# Side-chain choices in a minibinder against a HicB-like antitoxin

An asparagine on one of the target's strands sits where both helices of this 74-residue minibinder can reach it. Nearby are two glycine-containing loops, and the rest of the site is a helical face with hydrophobic and acidic side chains. The target is a bacterial protein containing a HicB-like antitoxin domain.

Target sequence: MNIALTAVFTKVPGGYVAYVEELPGANTQGATIEEARTNLEEAIQLVLEANRMLAEEELTDDSVRESYNLALV

Starting binder: SLTKEEKKKIRYRKMREVFRKLRKLLIENIEFLKKMRKETKSKGDLELYNNRIKKNEEMLEIVLEVLEYLKKQQ

In silico complex, binder last:
């Protein structure tokens, strides 16, 4: 794995709130930590896809796109 | 092969689907967080809920603007 995201789960009276440190807007909640985890996975995919789509709308003829595959610890 | 206009139509249809799902998620998150904020007496928890609400509202504003733009393109 080259890049990892960091999920934060915080217990609250209604269950858990969860977010991703690296992705503003990737938030969810669940009655259990397992539910919150599953919901967070969906939120991550939606936010990444949405951000990619918005970036694609800004492309011009002068734009160059590259895929990065970085190794992280 | 697809024309430029056909590719744009397909792209916008997918954008509407993704952003509608994201809108629903953000609204549900904000409603949940506001409920937790209303029920708590902890000053530290208030700060957590306010920060998360702000993050969700900022993204929701962008999402709503995108959906309004896409509506005009139909």
């Amino acid at each position: 794995m080259n890049i990892a995201l960091t999920a934060v789960f915080t217990k609250v009276p209604g269950g858990y709130v969860a977010y991703v440190e690296e992705l503003p807007g990737a938030n969810t909640q669940g009655a259990t930590i397992e539910e919150a985890r599953t919901n967070l996975e969906e939120a991550i995919q939606l936010v990444l896809e949405a951000n990619r789509m918005l970036a694609e709308e800004e492309l011009t003829d002068d734009s160059v796109r590259e895929s990065y595959n970085l190794a992280l610890v | 092969s697809l024309t430029k206009e056909e590719k744009k139509k397909i792209r916008y249809r997918k954008m509407r689907e993704v952003f509608r799902k994201l809108r629903k998620l953000l609204i549900e998150n904000i409603e949940f967080l506001k409920k937790m904020r209303k029920e708590t007496k902890s000053k530290g928890d208030l700060e957590l809920y306010n920060n998360r609400i702000k993050k969700n509202e900022e993204m929701l504003e962008i999402v709503l603007e995108v959906l309004e733009y896409l509506k005009k393109q139909q």

Nothing here has been tested at the bench: the structures and the effects on binding all come from computation. Each variant is compared with the parent, meaning the best design so far.

## The strands and loops, and the target's helical face

The first variant combines E17V in binder helix 1 with D45L in helix 2. Neither acidic residue has a lasting contact with the target. Predicted binding is improved, and both edits carry forward. L45 rests against target P13, while V17 makes no steady contact, and binder K14 loses its salt bridge to target E49. Leucine plausibly suits a proline ring better than aspartate does, but the two edits are not tested separately.

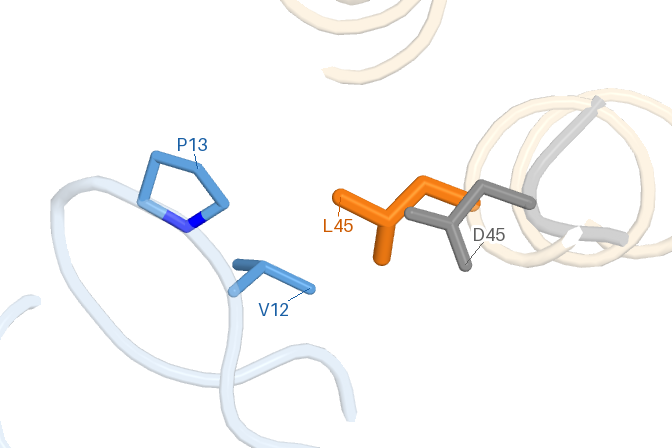
D45L beside target V12 and P13, with the old side chain in gray, the new one in orange and target residues in blue. In every panel, a dashed line is a polar contact in that particular model; a bond that most other predictions lack is treated as absent in the text.

L48S and I62W both lie in helix 2, where L48 touches target T10 and I62 has no regular partner. In the model, the binder ends up binding worse. W62 reaches target L54, but S48 leaves T10, and binder R52 and N56 lose contacts with target N27. Those losses may outweigh whatever the tryptophan adds.

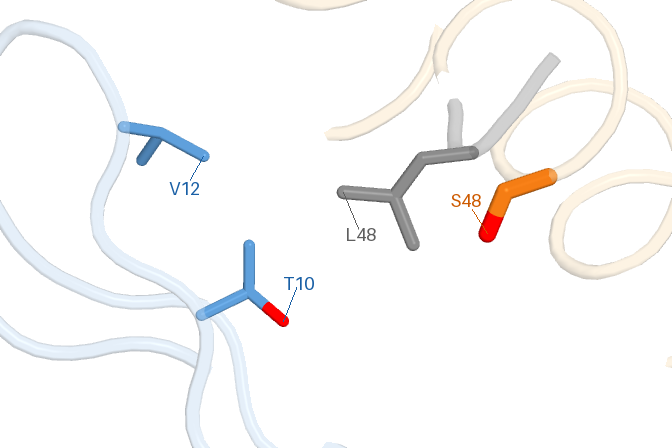
L48S with target T10 and V12.

L22F enlarges a helix 1 residue that only grazes target L46, V47 and A50. The edit is predicted to weaken binding. The ring meets all three, plus target G25, so the contacts don't explain the result.

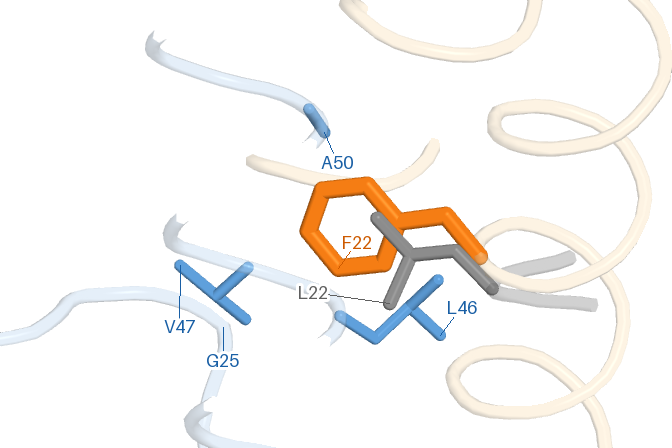
L22F among target G25, L46, V47 and A50.

Y12R comes paired with N56H. Binder Y12 lies against target E57 and hydrogen-bonds to it, and N56 touches target N27. The pair renders the binder far less potent at binding in the prediction. R12 forms a salt bridge with E57 and H56 still touches N27, although binder M15 loses E57. The size of the drop is not obvious from these contacts, and either edit could be responsible.

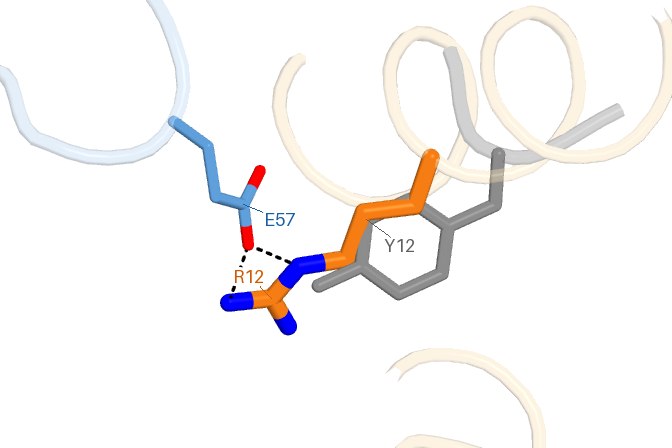
Y12R next to target E57.

## Around target G25 and N27

L26Y changes a helix 1 leucine that just brushes target G25. The result is a large gain in predicted affinity, and this becomes the parent. Y26 lies against G25 and hydrogen-bonds to its backbone. Glycine leaves the main chain exposed, which probably suits a flat ring tipped with a hydroxyl. Elsewhere, binder L22 settles onto target L46 and F32 onto target V12 and G14, while L45 leaves target P13 and some contacts with target N27 go.

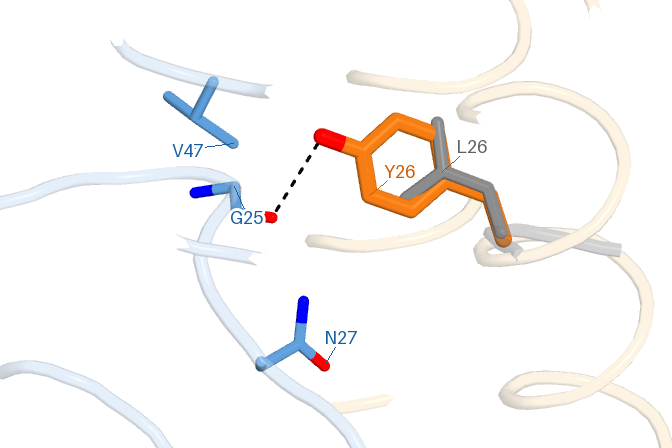
L26Y with target G25, N27 and V47.

N29D puts a charge on a helix 1 residue that hydrogen-bonds to the backbone of target N27. This variant is expected to bind less tightly than the parent. D29 still bonds to N27 and also reaches the backbone of target T28. Aspartate lacks asparagine's donor group and costs more to remove from water, which could explain the loss.

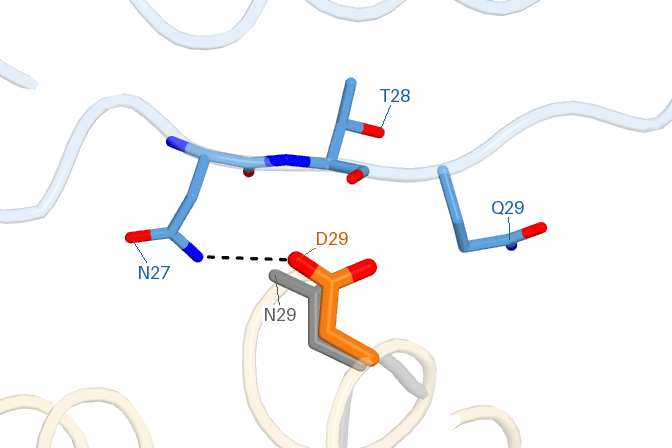
N29D beside target N27, T28 and Q29.

## Binder helix 1 along the helical face

R11Y and K14R replace a residue that forms a salt bridge with target E57 and one that skims target M53. Computed binding is impaired. Y11 hydrogen-bonds to target E56 and the M53 backbone, R14 pairs with target E49, and both lean on M53. These additions may not repay the loss of the original salt bridge.

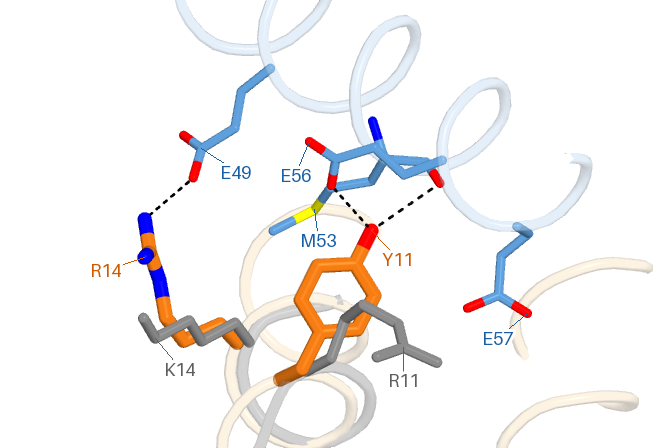
R11Y and K14R with target E49, M53, E56 and E57.

Next come K14W and L25F. Binder K14 has only its glancing contact with target M53, and L25 sits on target A43. The binder ends up with far worse predicted binding. W14 hardly engages the target, F25 spreads over target E42, A43 and L46, and the hydrogen bonds around target N27 rearrange. Extra bulk may disturb how the helix sits, though neither ring is tested alone.

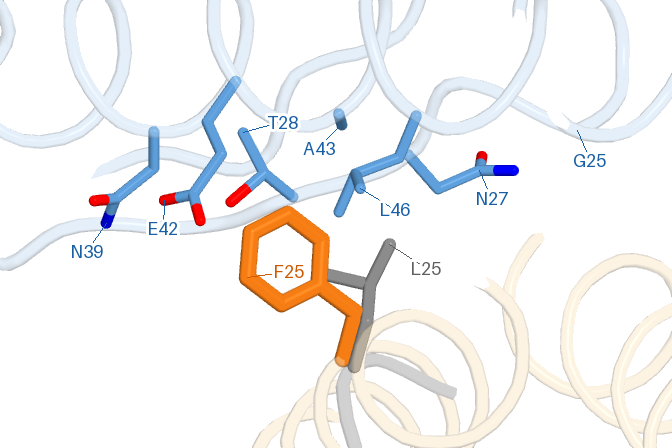
L25F and the surrounding target residues, including E42, A43 and L46.

F19G removes the ring that covers target A50 and L54, while L22I reshapes a side chain touching target L46. Together they greatly weaken modelled binding. I22 keeps L46, but G19 has no steady contact. The glycine is the likelier cause, since it uncovers a hydrophobic patch and tends to destabilize helices, but the isoleucine may contribute.

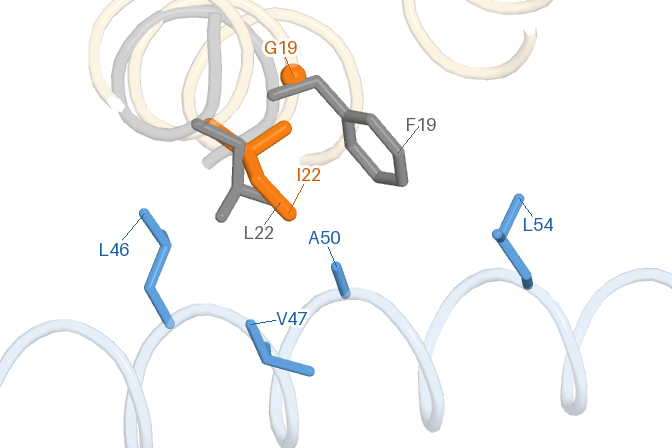
L22I and F19G opposite target L46, V47, A50 and L54.

K21M swaps a lysine lying against target L46 for an uncharged chain of similar length. It is predicted to make the binder less potent at binding. M21 touches the same leucine, so the contacts offer no explanation. One possibility is that lysine's charge is useful near this partly acidic face.

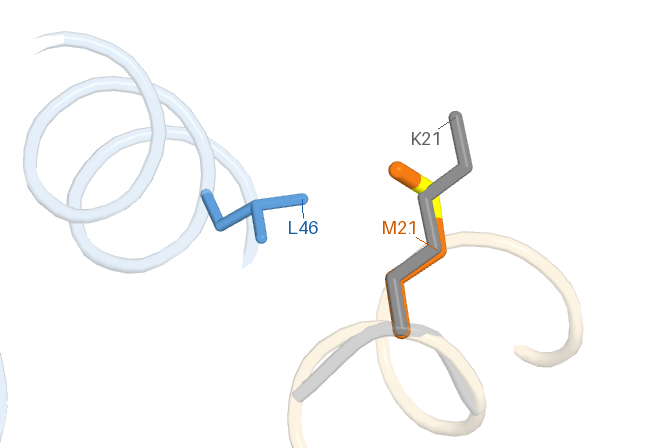
K21M against target L46.

F19Y adds a hydroxyl to the ring over target A50 and L54. Predicted affinity is essentially neither gained nor lost, so the parent keeps F19. The tyrosine stays on A50 and bonds to its backbone, while binder M15 takes over the L54 contact. The new hydrogen bond may only repay the cost of taking the hydroxyl out of water.

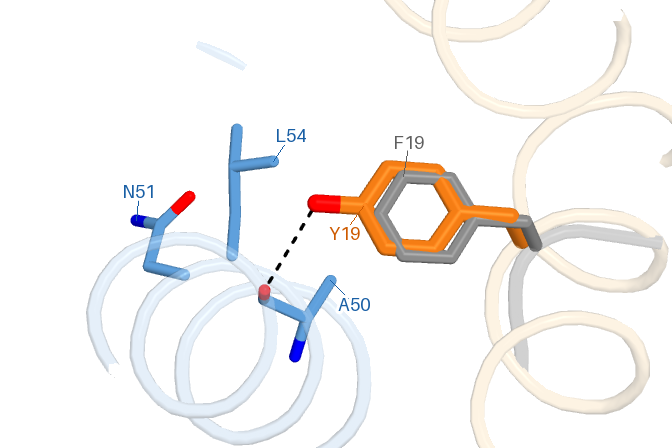
F19Y with target A50, N51 and L54.

R11L and Y26M change the salt-bridge partner of target E57 and the tyrosine bonded to target G25. This variant is computed to bind far less tightly than the parent. L11 touches target M53, E56 and E57, and M26 stays on G25, but both polar interactions are gone. Nonpolar contact seems a poor substitute at one or both positions, in line with the earlier variants there.

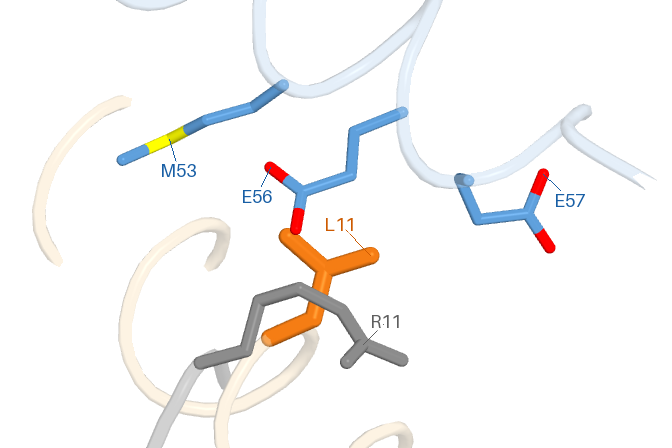
R11L beside target M53, E56 and E57.

## The two glycine loops

M36E alters a helix 1 residue touching target G14, and K55E reverses the charge of a helix 2 residue with no stable target contact. Binding is improved in the model, and the pair joins the parent. E36 touches target V12 and hydrogen-bonds to the G14 backbone. E55 lies against target P24 and bonds to target N27 and the G25 backbone. Both glutamates appear to find accessible donors, so the credit can't be assigned to either.

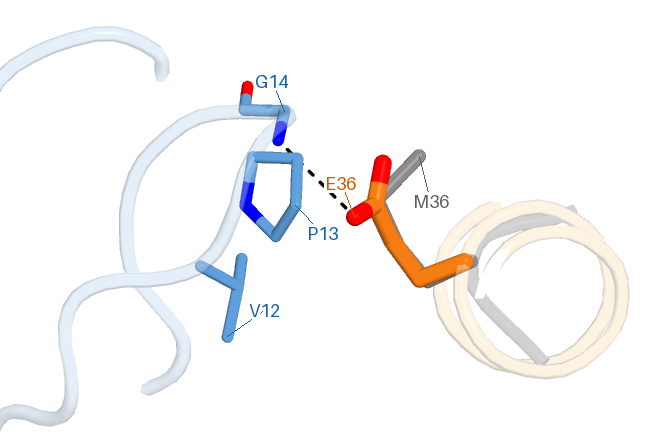
M36E at target V12, P13 and G14.

F32Y modifies the helix 1 ring that rests on target V12, G14 and Q29. The binder is expected to bind about as well as before, and the edit is not kept. Y32 retains Q29 and trades its packing on the loop for a hydrogen bond to the G14 backbone, apparently an even exchange.

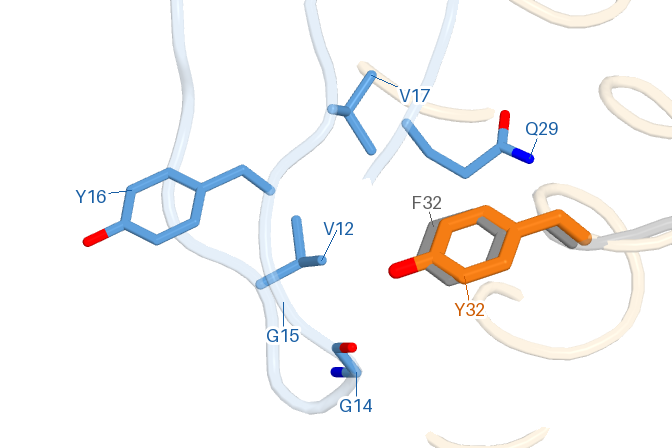
F32Y with nearby target residues, including V12, G14 and Q29.

E36T shortens the residue that touches target V12 and bonds to the target G14 backbone. It has no appreciable effect on predicted binding, and E36 stays. T36 contacts target V12 and P13 and bonds to the P13 backbone instead. This suggests that the position does not need a negative charge.

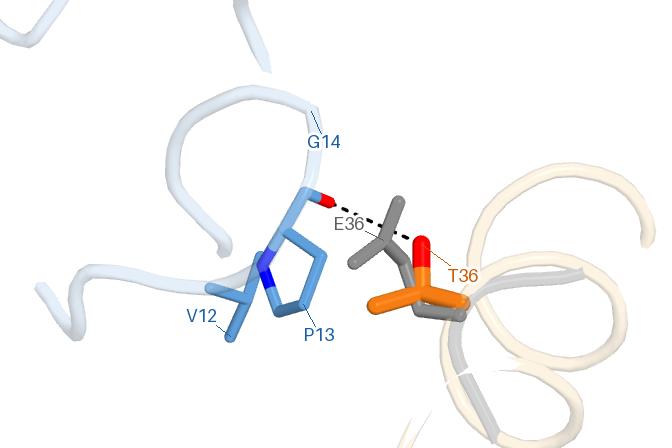
E36T at target V12, P13 and G14.

F19L and F32N replace two binder rings, one on target A50 and L54, the other on target V12, G14 and Q29. The edits leave the binder less potent at binding in the model. L19 only grazes A50 and N32 only grazes Q29, although binder N29 and L33 pick up contacts with Q29. The smaller side chains probably cover too little surface at one or both sites.

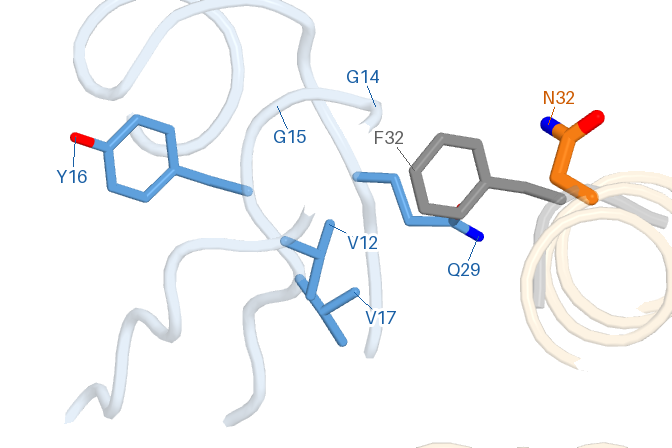
F32N with nearby target residues, including V12, G14 and Q29.

## Binder helix 2 and target N27

E55L replaces the glutamate that touches target P24 and bonds to target G25 and N27. Computed affinity is about unchanged, and the parent keeps E55. L55 holds on to P24 but makes neither hydrogen bond. Those bonds may be worth little once the cost of desolvating a carboxylate is paid.

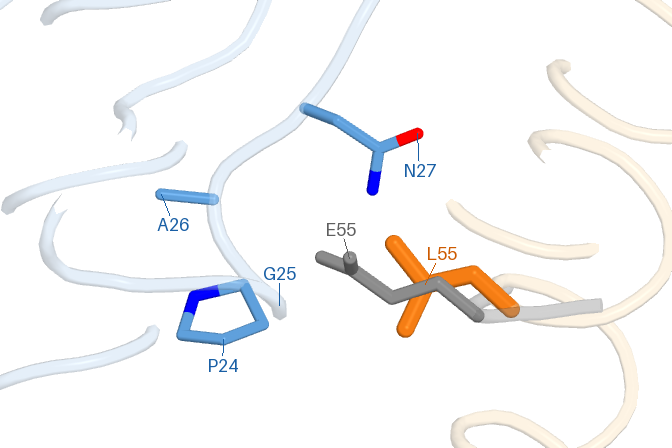
E55L along target P24, G25, A26 and N27.

K21G and N56H change the helix 1 lysine on target L46 and the helix 2 asparagine on target N27. This variant is predicted to bind far less tightly than the parent. The model cannot place it reliably, so there are no new contacts to interpret. Glycine could cost both packing and helix stability. N56H has now appeared in two large losses, though never alone.

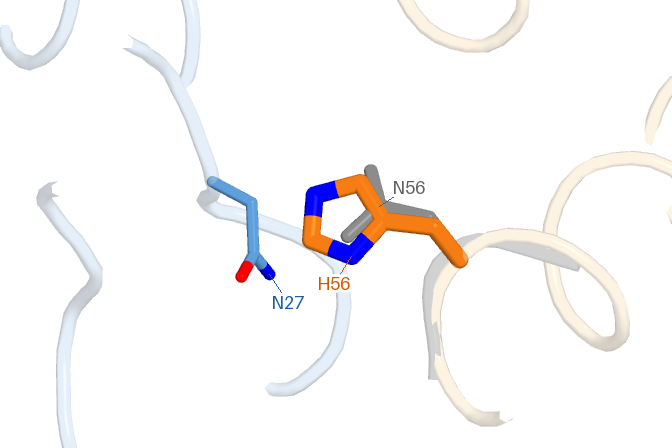
N56H near target N27, with the variant overlaid on the parent's pose.

R52L comes with N56D. Binder R52 lies across target V17 and Y19 and bonds to target N27, which binder N56 also touches. Predicted binding is preserved, and the parent stands. L52 contacts target Y19 and N27, and D56 now supplies a hydrogen bond to N27, perhaps compensating for the one the arginine made.

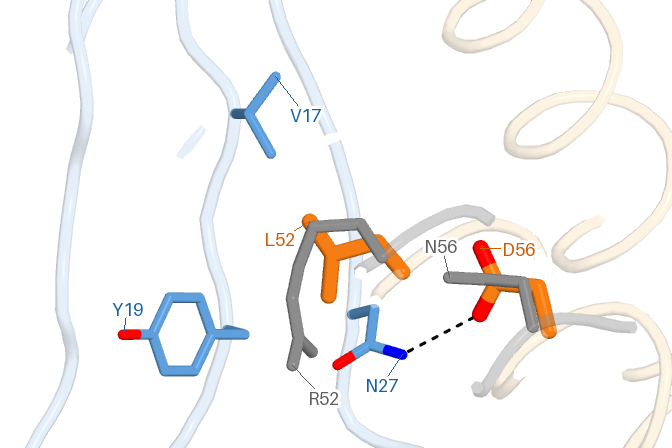
R52L and N56D with target V17, Y19 and N27.

## The whole interface

The best design in the series carries E17V, L26Y, M36E, D45L and K55E. It is predicted to bind far better than the start, and its interface is modelled with confidence.

Final binder: SLTKEEKKKIRYRKMRVVFRKLRKLYIENIEFLKKERKETKSKGLLELYNNRIKENEEMLEIVLEVLEYLKKQQ

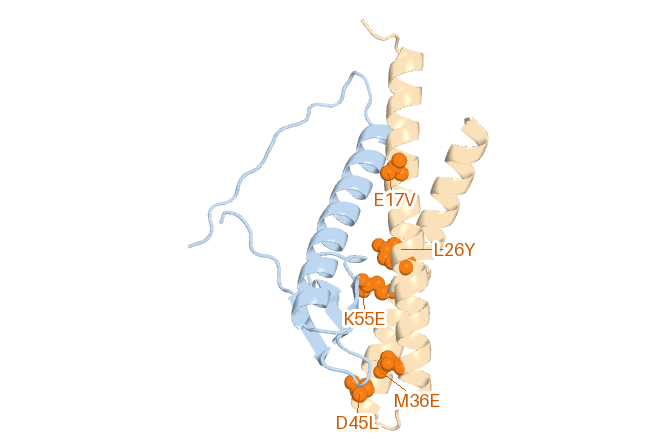
The final complex, with the target in pale blue, the binder in pale orange and side chains that differ from the start as orange spheres.

At the target's loops, the predictions favor side chains that cover exposed backbone and can hydrogen-bond to it. The clearest case is binder Y26 on target G25. Binder position 32 takes phenylalanine or tyrosine, 36 takes glutamate or threonine, and 55 takes glutamate or leucine. Beside target N27, the predictions prefer asparagine to aspartate at binder position 29, while 52 and 56 work as either arginine with asparagine or leucine with aspartate.

Along the helical face, they favor an aromatic ring at binder position 19 over target A50, leucines at 22 and 25, lysine at 21, and R11 and Y12 facing target E57. They argue against phenylalanine at 22 and methionine at 21. On the evidence of paired edits only, they also disfavor glycine in helix 1, large rings at 14 and 25, small polar residues at 32 and 48, histidine at 56, and giving up the R11 salt bridge. Several variants add contacts and still lose predicted affinity, so a side chain that touches more of this target is not necessarily a better fit.